The target was a DNA-binding MarR family transcriptional regulator from Gammaproteobacteria.

Target sequence: MEKRLFFLLNMSQHRLYKHVDQRSEKDLGVTIKQLAALYLLAKNEGCQLKAMCDGLGLNNSAVTGLTQRLEKNALIRREACSIDRRASQLYLTEKGQSKIEAAAPLLQEMNEAIQGEFSDEEITIVTRFLNHLMERF

Starting nanobody, numbered sequentially along the chain: QVQLVESGGGLVQAGGSLRLSCGASGTIFKFFLMGWYRQASGKQRELVASIRLSGTTYYADSVKGRFTISRDNAKNTVYLQMNSLKPEDTAVYYCKAISVEFLGAEEYWGQGTQVTVSS

Here is the predicted structure of the unmutated complex.
Amino acid sequence: MEKRLFFLLNMSQHRLYKHVDQRSEKDLGVTIKQLAALYLLAKNEGCQLKAMCDGLGLNNSAVTGLTQRLEKNALIRREACSIDRRASQLYLTEKGQSKIEAAAPLLQEMNEAIQGEFSDEEITIVTRFLNHLMERF
Amino acid sequence: QVQLVESGGGLVQAGGSLRLSCGASGTIFKFFLMGWYRQASGKQRELVASIRLSGTTYYADSVKGRFTISRDNAKNTVYLQMNSLKPEDTAVYYCKAISVEFLGAEEYWGQGTQVTVSS
Repeated sequence: MEKRLFFLLNMSQHRLYKHVDQRSEKDLGVTIKQLAALYLLAKNEGCQLKAMCDGLGLNNSAVTGLTQRLEKNALIRREACSIDRRASQLYLTEKGQSKIEAAAPLLQEMNEAIQGEFSDEEITIVTRFLNHLMERF
Repeated sequence: QVQLVESGGGLVQAGGSLRLSCGASGTIFKFFLMGWYRQASGKQRELVASIRLSGTTYYADSVKGRFTISRDNAKNTVYLQMNSLKPEDTAVYYCKAISVEFLGAEEYWGQGTQVTVSS
């Protein structure tokens, strides 16, 4: 039984992320990174690319590619700033909104699958530990 | 616990007006999307109107020009002003809200409020 916490956290996240990403692409036609971008934009419509970089923890090149793919798939749109034509503001399309709505039951199903056969008491300990990590680092 | 509570339903004559309200309790976050659905007896629930946190609105064709959706983000409250009501608008009206977080979303529904439009 593996007992190294850093290894367990890293490898379990990697495997879970890959699984959920495959389900998201199959069922919704979007990757998890695309979905995360849509969620961030849903909370910040009218934002510029920099806000997407900051919120996603990704560099400019990665976010540029991600937003270009979202735009190609008609999930977002851009409007040039009339004051600074080099700046663009990002907005959701109706299709992008529909993806956000459709993703909720998928993500709920995945959360239930993570708990699996573990009791609510056991999960409470796990969630307390994970929240501690999120606050400490 | 997040709870949505509708109010403002009732009986009204055709051509009249009603204003529905839906307030949220049990949360400090703001919803990405709030809206109203309705279900007439024997029919499927249908979207009437919705409004994003940004203010972007949507209206079903059957209510365009007669209904106005608005929201007060500070109070986490959505309103539906219904004018020029028709008997066809008779239904139970449900409030819906969607919250989003990084890699998470939750959908919430109210209990519904009856709107009856008499001839």

All structures and binding effects here were model predictions, and none should be read as an experimental finding.

## Round 1: Positions 32, 54 and 96

Grafting p.Phe32Val, p.Ser54Lys and p.Lys96His onto the starting nanobody was predicted to loosen its grip greatly. Phe32 in CDR1 had nestled against target Ala42, Leu92, Gln97 and Ile100. Ser54 in CDR2 had hydrogen-bonded to target Glu45, and Lys96 in CDR3 had formed a salt bridge with target Glu101. The variant could not be placed reliably, and no single edit could be blamed.

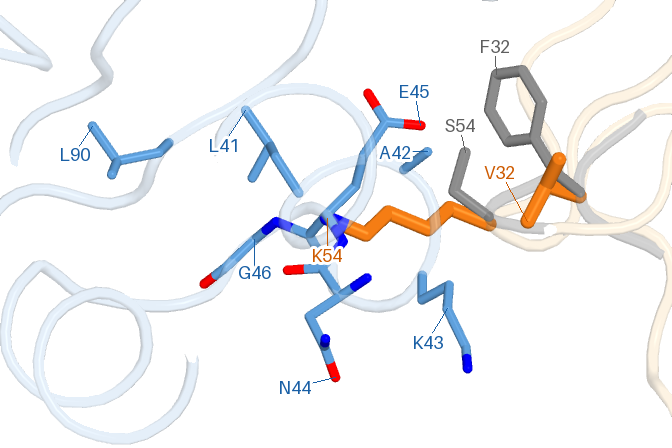
p.Phe32Val and p.Ser54Lys overlaid on the parent's pose near target Ala42 and Glu45, with old side chains gray, new ones orange and target residues blue. In every panel, a dashed line is a polar contact in that particular model; the description keeps to bonds found in a majority of the models.

## Round 2: Position 96

The p.Lys96Tyr variant showed sharply reduced predicted binding, with no dependable binding mode. Neutral tyrosine could not reproduce the salt bridge to target Glu101, although its bulk may also have mattered.

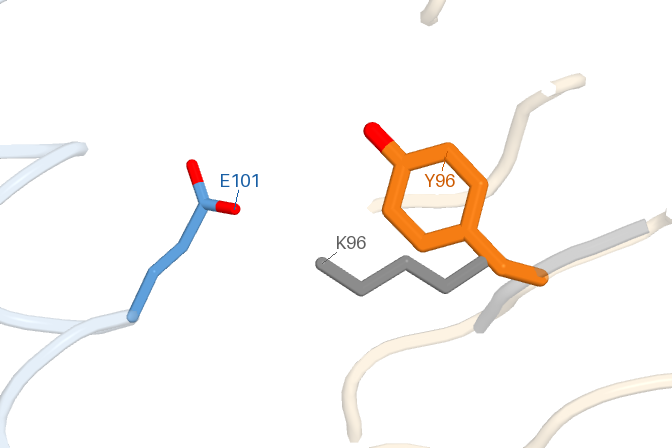
p.Lys96Tyr overlaid on the parent's pose beside target Glu101.

## Round 3: Position 52

With p.Arg52Glu, predicted binding went down steeply, and the model settled on no clear complex. Arg52 in CDR2 had paired with target Glu45 and hydrogen-bonded to target Gln97 and the backbone of Leu92 and Thr93. Glutamate probably dismantled this network while bringing like charges together.

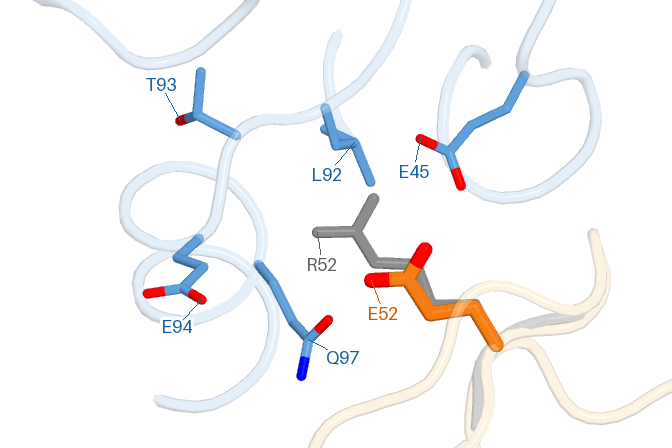
p.Arg52Glu overlaid on the parent's pose among target Glu45, Leu92, Thr93 and Gln97.

## Round 4: Position 104

After p.Gly104Val, affinity was expected to increase. This CDR3 position only grazed target Tyr39 and Leu107, before and after, but the neighboring binder Leu103 gained contact with target Leu35. Valine, being less flexible than glycine, may have steadied the loop. The variant became the parent sequence.

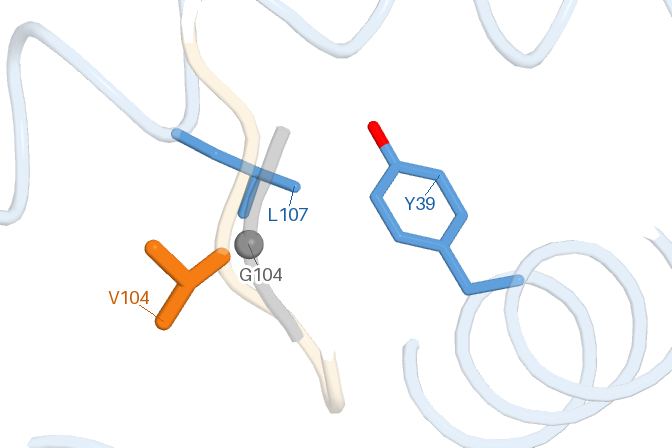
p.Gly104Val near target Tyr39 and Leu107.

## Round 5: Positions 101, 102 and 106

The CDR3 combination of p.Glu101Thr, p.Phe102Trp and p.Glu106Tyr was classed as strongly affinity-reducing by the model. Threonine gave up the salt bridge to target Lys43. Tryptophan lost phenylalanine's contact with target Ala36 and only brushed Tyr39. Tyr106 skimmed target Asn111, whereas the glutamate had held no lasting contact in this parent. Either loss could have contributed, and the edits were dropped.

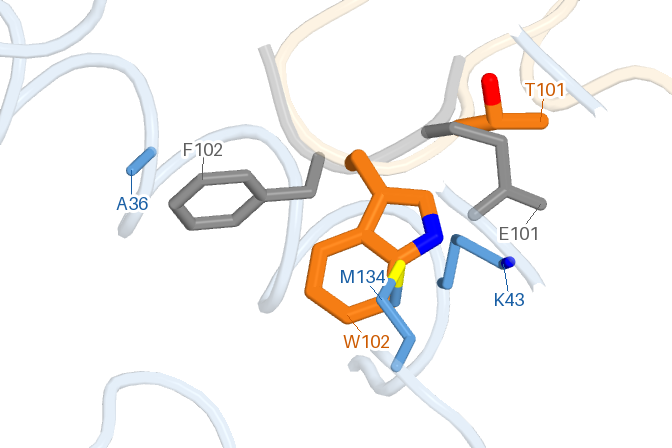
p.Glu101Thr and p.Phe102Trp with target Ala36 and Lys43.

## Round 6: Positions 101, 102 and 107

Adding p.Glu101Asp, p.Phe102Tyr and p.Glu107Tyr to the parent sequence improved its modelled grip. Aspartate kept the salt bridge to target Lys43, and Tyr102 still rested on target Ala36. At CDR3 position 107, previously without a stable partner, tyrosine lay against target Ala104 and Pro105. That added nonpolar contact was a plausible but unisolated source of the gain. All three edits were carried forward.

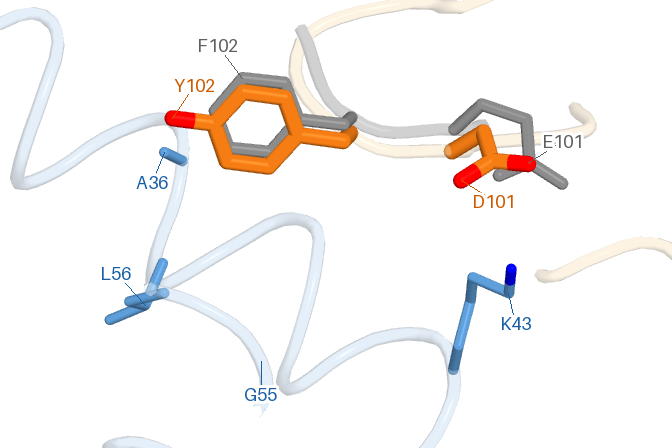
p.Glu101Asp and p.Phe102Tyr with target Ala36, Lys43 and Leu56.

## Round 7: Position 98

The p.Ile98Leu variant showed improved predicted binding and was kept. Both side chains leaned on target Glu101. Nearby, the backbone of binder Ala105 gained a hydrogen bond to target Gln108, while binder Tyr107 left target Pro105. Moving the side chain's branch point may have let CDR3 settle more comfortably.

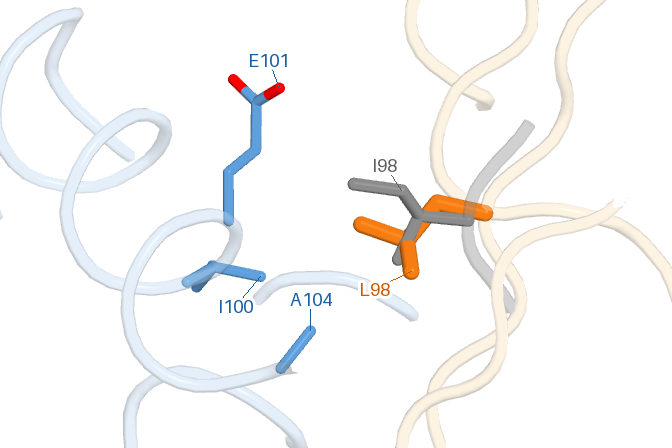
p.Ile98Leu beside target Ile100, Glu101 and Ala104.

## Round 8: Positions 102, 105 and 107

With p.Tyr102Asp, p.Ala105Ile and p.Tyr107Asn, computed binding fell a long way, so the parent sequence stayed. Asp102 lost target Ala36, and Asn107 scarcely reached target Ala104. Ile105 extended to target Ile100, Ala103 and Leu107 but lost the backbone hydrogen bond to Gln108. Binder Leu103 also traded target Tyr17 for Tyr39. Exchanging aromatic rings for small polar groups may have cost more than isoleucine added.

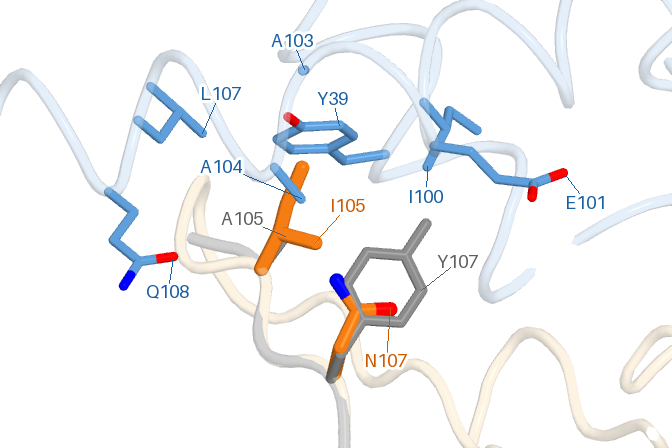
p.Ala105Ile and p.Tyr107Asn near target Tyr39, Ala104 and Gln108.

## Round 9: Position 101

After the reversion p.Asp101Glu, affinity was expected to stay about level. Either acid bridged to target Lys43, although binder Leu103 lost target Tyr17 and binder Ala105 lost its bond to target Gln108. Charge seemed to matter more than length, suggesting that round 6 owed its gain to one or both tyrosines. Aspartate was retained.

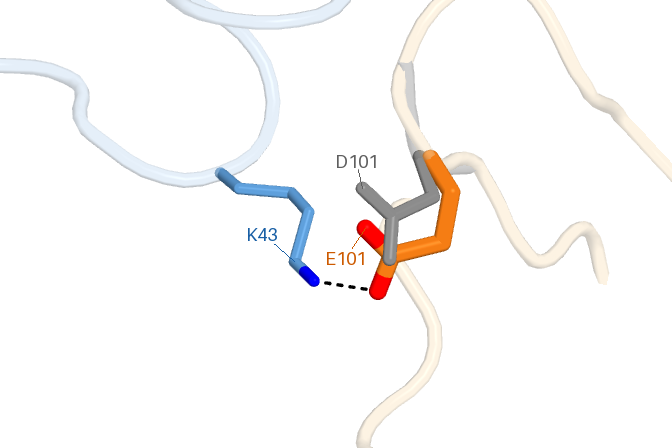
p.Asp101Glu beside target Lys43.

## Round 10: Position 54

The model classed p.Ser54Ala as roughly affinity-neutral. Alanine still touched target Glu45 but could not hydrogen-bond to it, so that bond appeared dispensable, perhaps because binder Arg52 already engaged the same acid. The parent sequence kept serine.

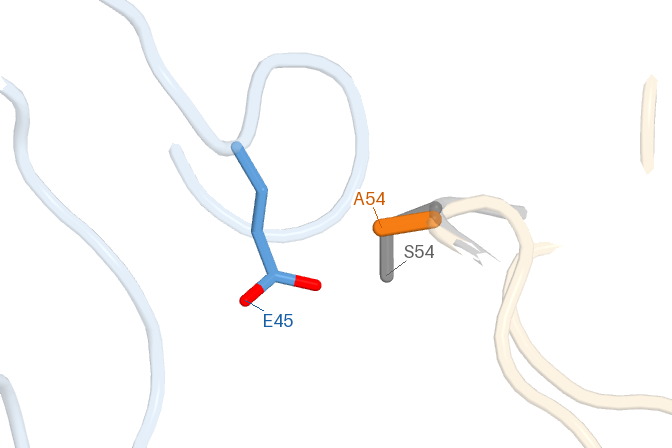
p.Ser54Ala beside target Glu45.

## Round 11: Positions 56 and 58

Introducing p.Thr56Val and p.Tyr58Ser into CDR2 tightened the predicted grip, and both were carried forward. Position 56 had no persistent target contact either way, and serine gave up tyrosine's faint touch on target Glu94. The contacts did not explain the gain.

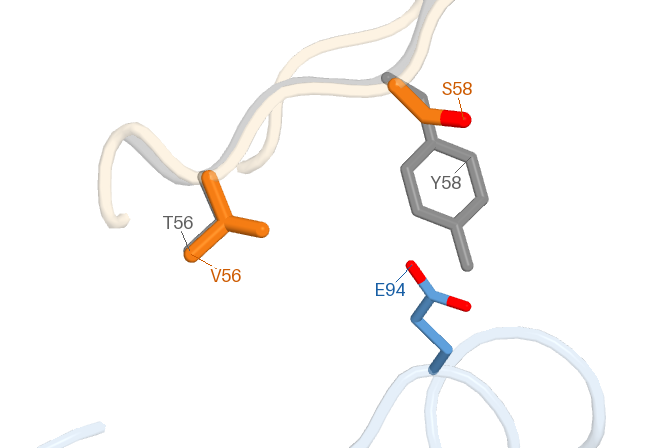
p.Thr56Val and p.Tyr58Ser with target Glu94.

## Round 12: Position 53

The p.Leu53Thr variant showed reduced predicted binding and was set aside. Leucine in CDR2 had lain against target Lys43, while threonine hydrogen-bonded to the backbone of target Ala42. Binder Phe31 took up contact with target Lys43, and binder Ser50 and Ser58 bonded to target Gln97 and Glu94, respectively. However, binder Phe32 lost target Ala42, Leu92 and Gln97. The new hydrogen bonds apparently could not repay that lost packing.

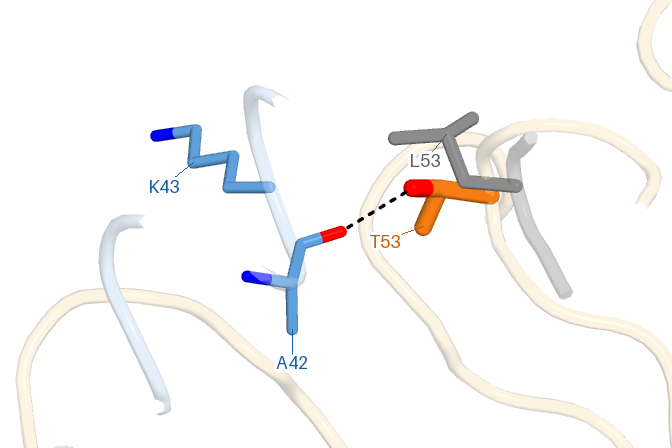
p.Leu53Thr beside target Ala42 and Lys43.

## Round 13: Positions 52, 100 and 102

With p.Arg52Ser, p.Val100Ile and p.Tyr102Ala, modelled binding dropped heavily, leaving no trustworthy complex. Serine lacked the reach and charge for arginine's network around target Glu45. Val100 had sat against target Tyr39 and Lys43, and Tyr102 against Ala36. Round 3 made the arginine a likely culprit, though the other edits may have contributed.

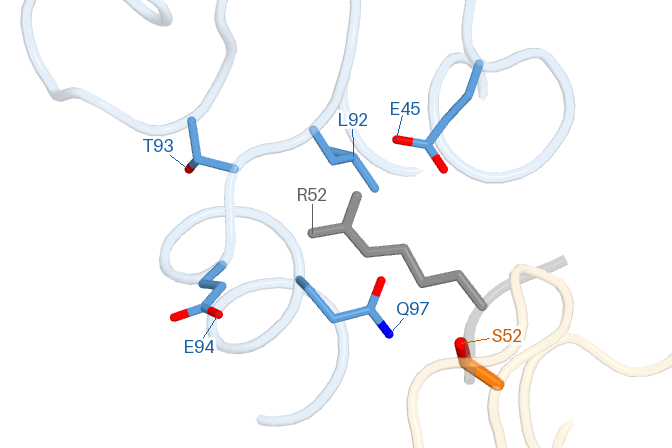
p.Arg52Ser overlaid on the parent's pose among target Glu45, Leu92, Thr93 and Gln97.

## Round 14: Positions 103 and 105

After p.Leu103Ile and p.Ala105Met, affinity was expected to decrease greatly, and the variant's placement was uncertain. Leu103 had fitted among target Tyr17, Ile32, Leu35, Ala36 and Leu107, with a backbone hydrogen bond to Asn111. Ala105 had sat against target Tyr39 and Ala104. Different branching or extra length may have spoiled this close fit, so the parent sequence stood.

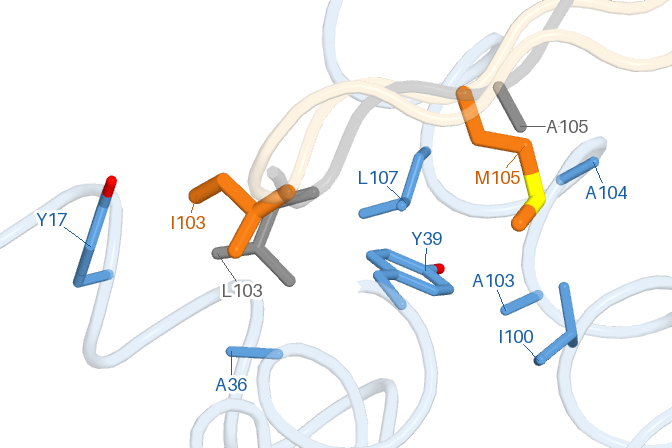
p.Leu103Ile and p.Ala105Met overlaid on the parent's pose near target Tyr17, Ala36, Tyr39 and Leu107.

## Round 15: Position 103

On its own, p.Leu103Tyr was predicted to be affinity-reducing and was not kept. Tyrosine still met target Tyr17, Ile32 and Ala36 but lost Leu35, Leu107 and the backbone bond to Asn111. Binder Ala105 also lost its bond to target Gln108. This largely hydrophobic patch seemed to prefer leucine's shape to a flat ring.

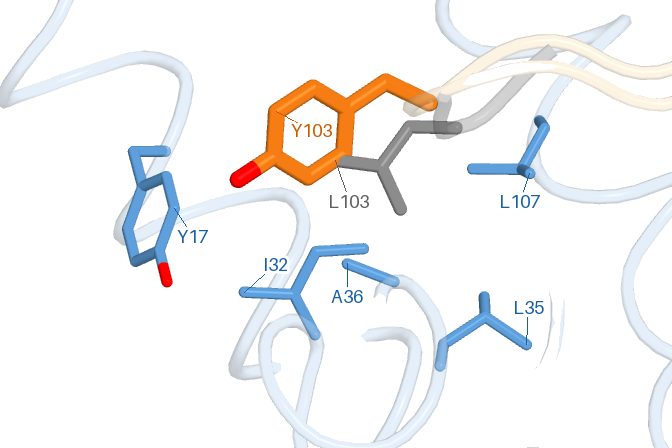
p.Leu103Tyr among target Tyr17, Ile32, Leu35, Ala36 and Leu107.

## Round 16: Position 106

Putting p.Glu106Ser into the parent sequence left its predicted grip essentially unchanged. Both residues made only glancing contact with target Gln108, so there was probably little to lose. Glutamate stayed.

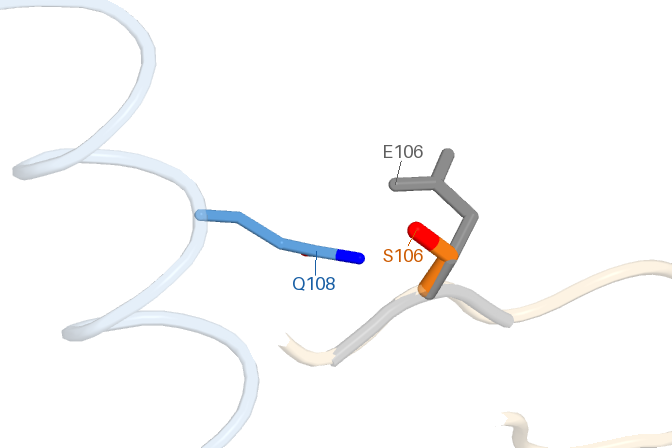
p.Glu106Ser near target Gln108.

## Round 17: Position 102

The p.Tyr102Gly variant showed reduced predicted binding and was not adopted. Contact with target Ala36 vanished, binder Leu103 lost target Leu107 and Asn111, and binder Ala105 lost its bond to target Gln108. The ring may have both covered the target surface and braced the loop, which flexible glycine could not do.

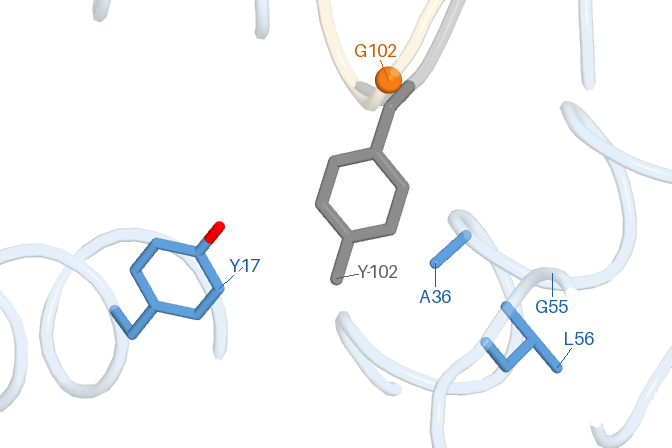
p.Tyr102Gly near target Tyr17, Ala36 and Leu56.

## What the predictions favored

The best design emerged in round 11 and carried p.Thr56Val, p.Tyr58Ser, p.Ile98Leu, p.Glu101Asp, p.Phe102Tyr, p.Gly104Val and p.Glu107Tyr. It was predicted to bind far better than the starting nanobody, with a confidently modelled interface.

Final sequence: QVQLVESGGGLVQAGGSLRLSCGASGTIFKFFLMGWYRQASGKQRELVASIRLSGVTSYADSVKGRFTISRDNAKNTVYLQMNSLKPEDTAVYYCKALSVDYLVAEYYWGQGTQVTVSS

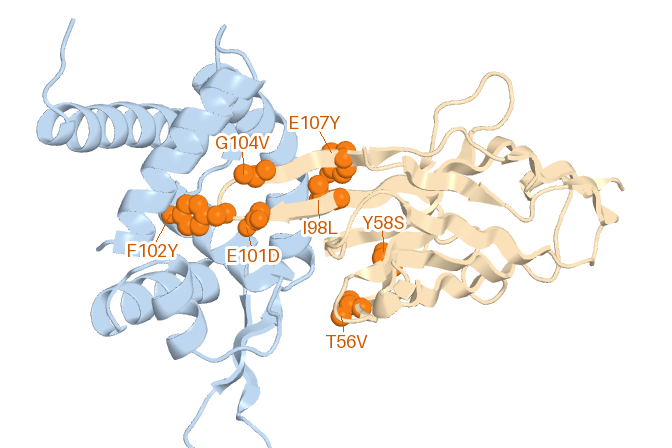
The final complex, with the target pale blue, the binder pale orange and side chains that differ from the start as orange spheres.

In CDR3, the predictions favored leucine at 103 for the hydrophobic patch around target Ile32 and Leu35, flanked by phenylalanine or tyrosine at 102 and valine at 104. They favored either acid at 101 for target Lys43, and leucine over isoleucine at 98. Binder Val100 and Ala105 rested on target Tyr39, and Tyr107 on target Ala104. Lysine was preferred at 96, although its salt bridge was not evident in the final complex.

In CDR1 and CDR2, the models favored arginine at 52 for target Glu45 and the nearby backbone. They also favored leucine at 53, with binder Phe32 seated against target Ala42 and Leu92. Positions 54 and 106 tolerated small replacements.

The changes to avoid, by these predictions, were replacing Arg52 or Lys96, reshaping Leu103, removing the ring at 102 and trading established nonpolar packing for extra hydrogen bonds.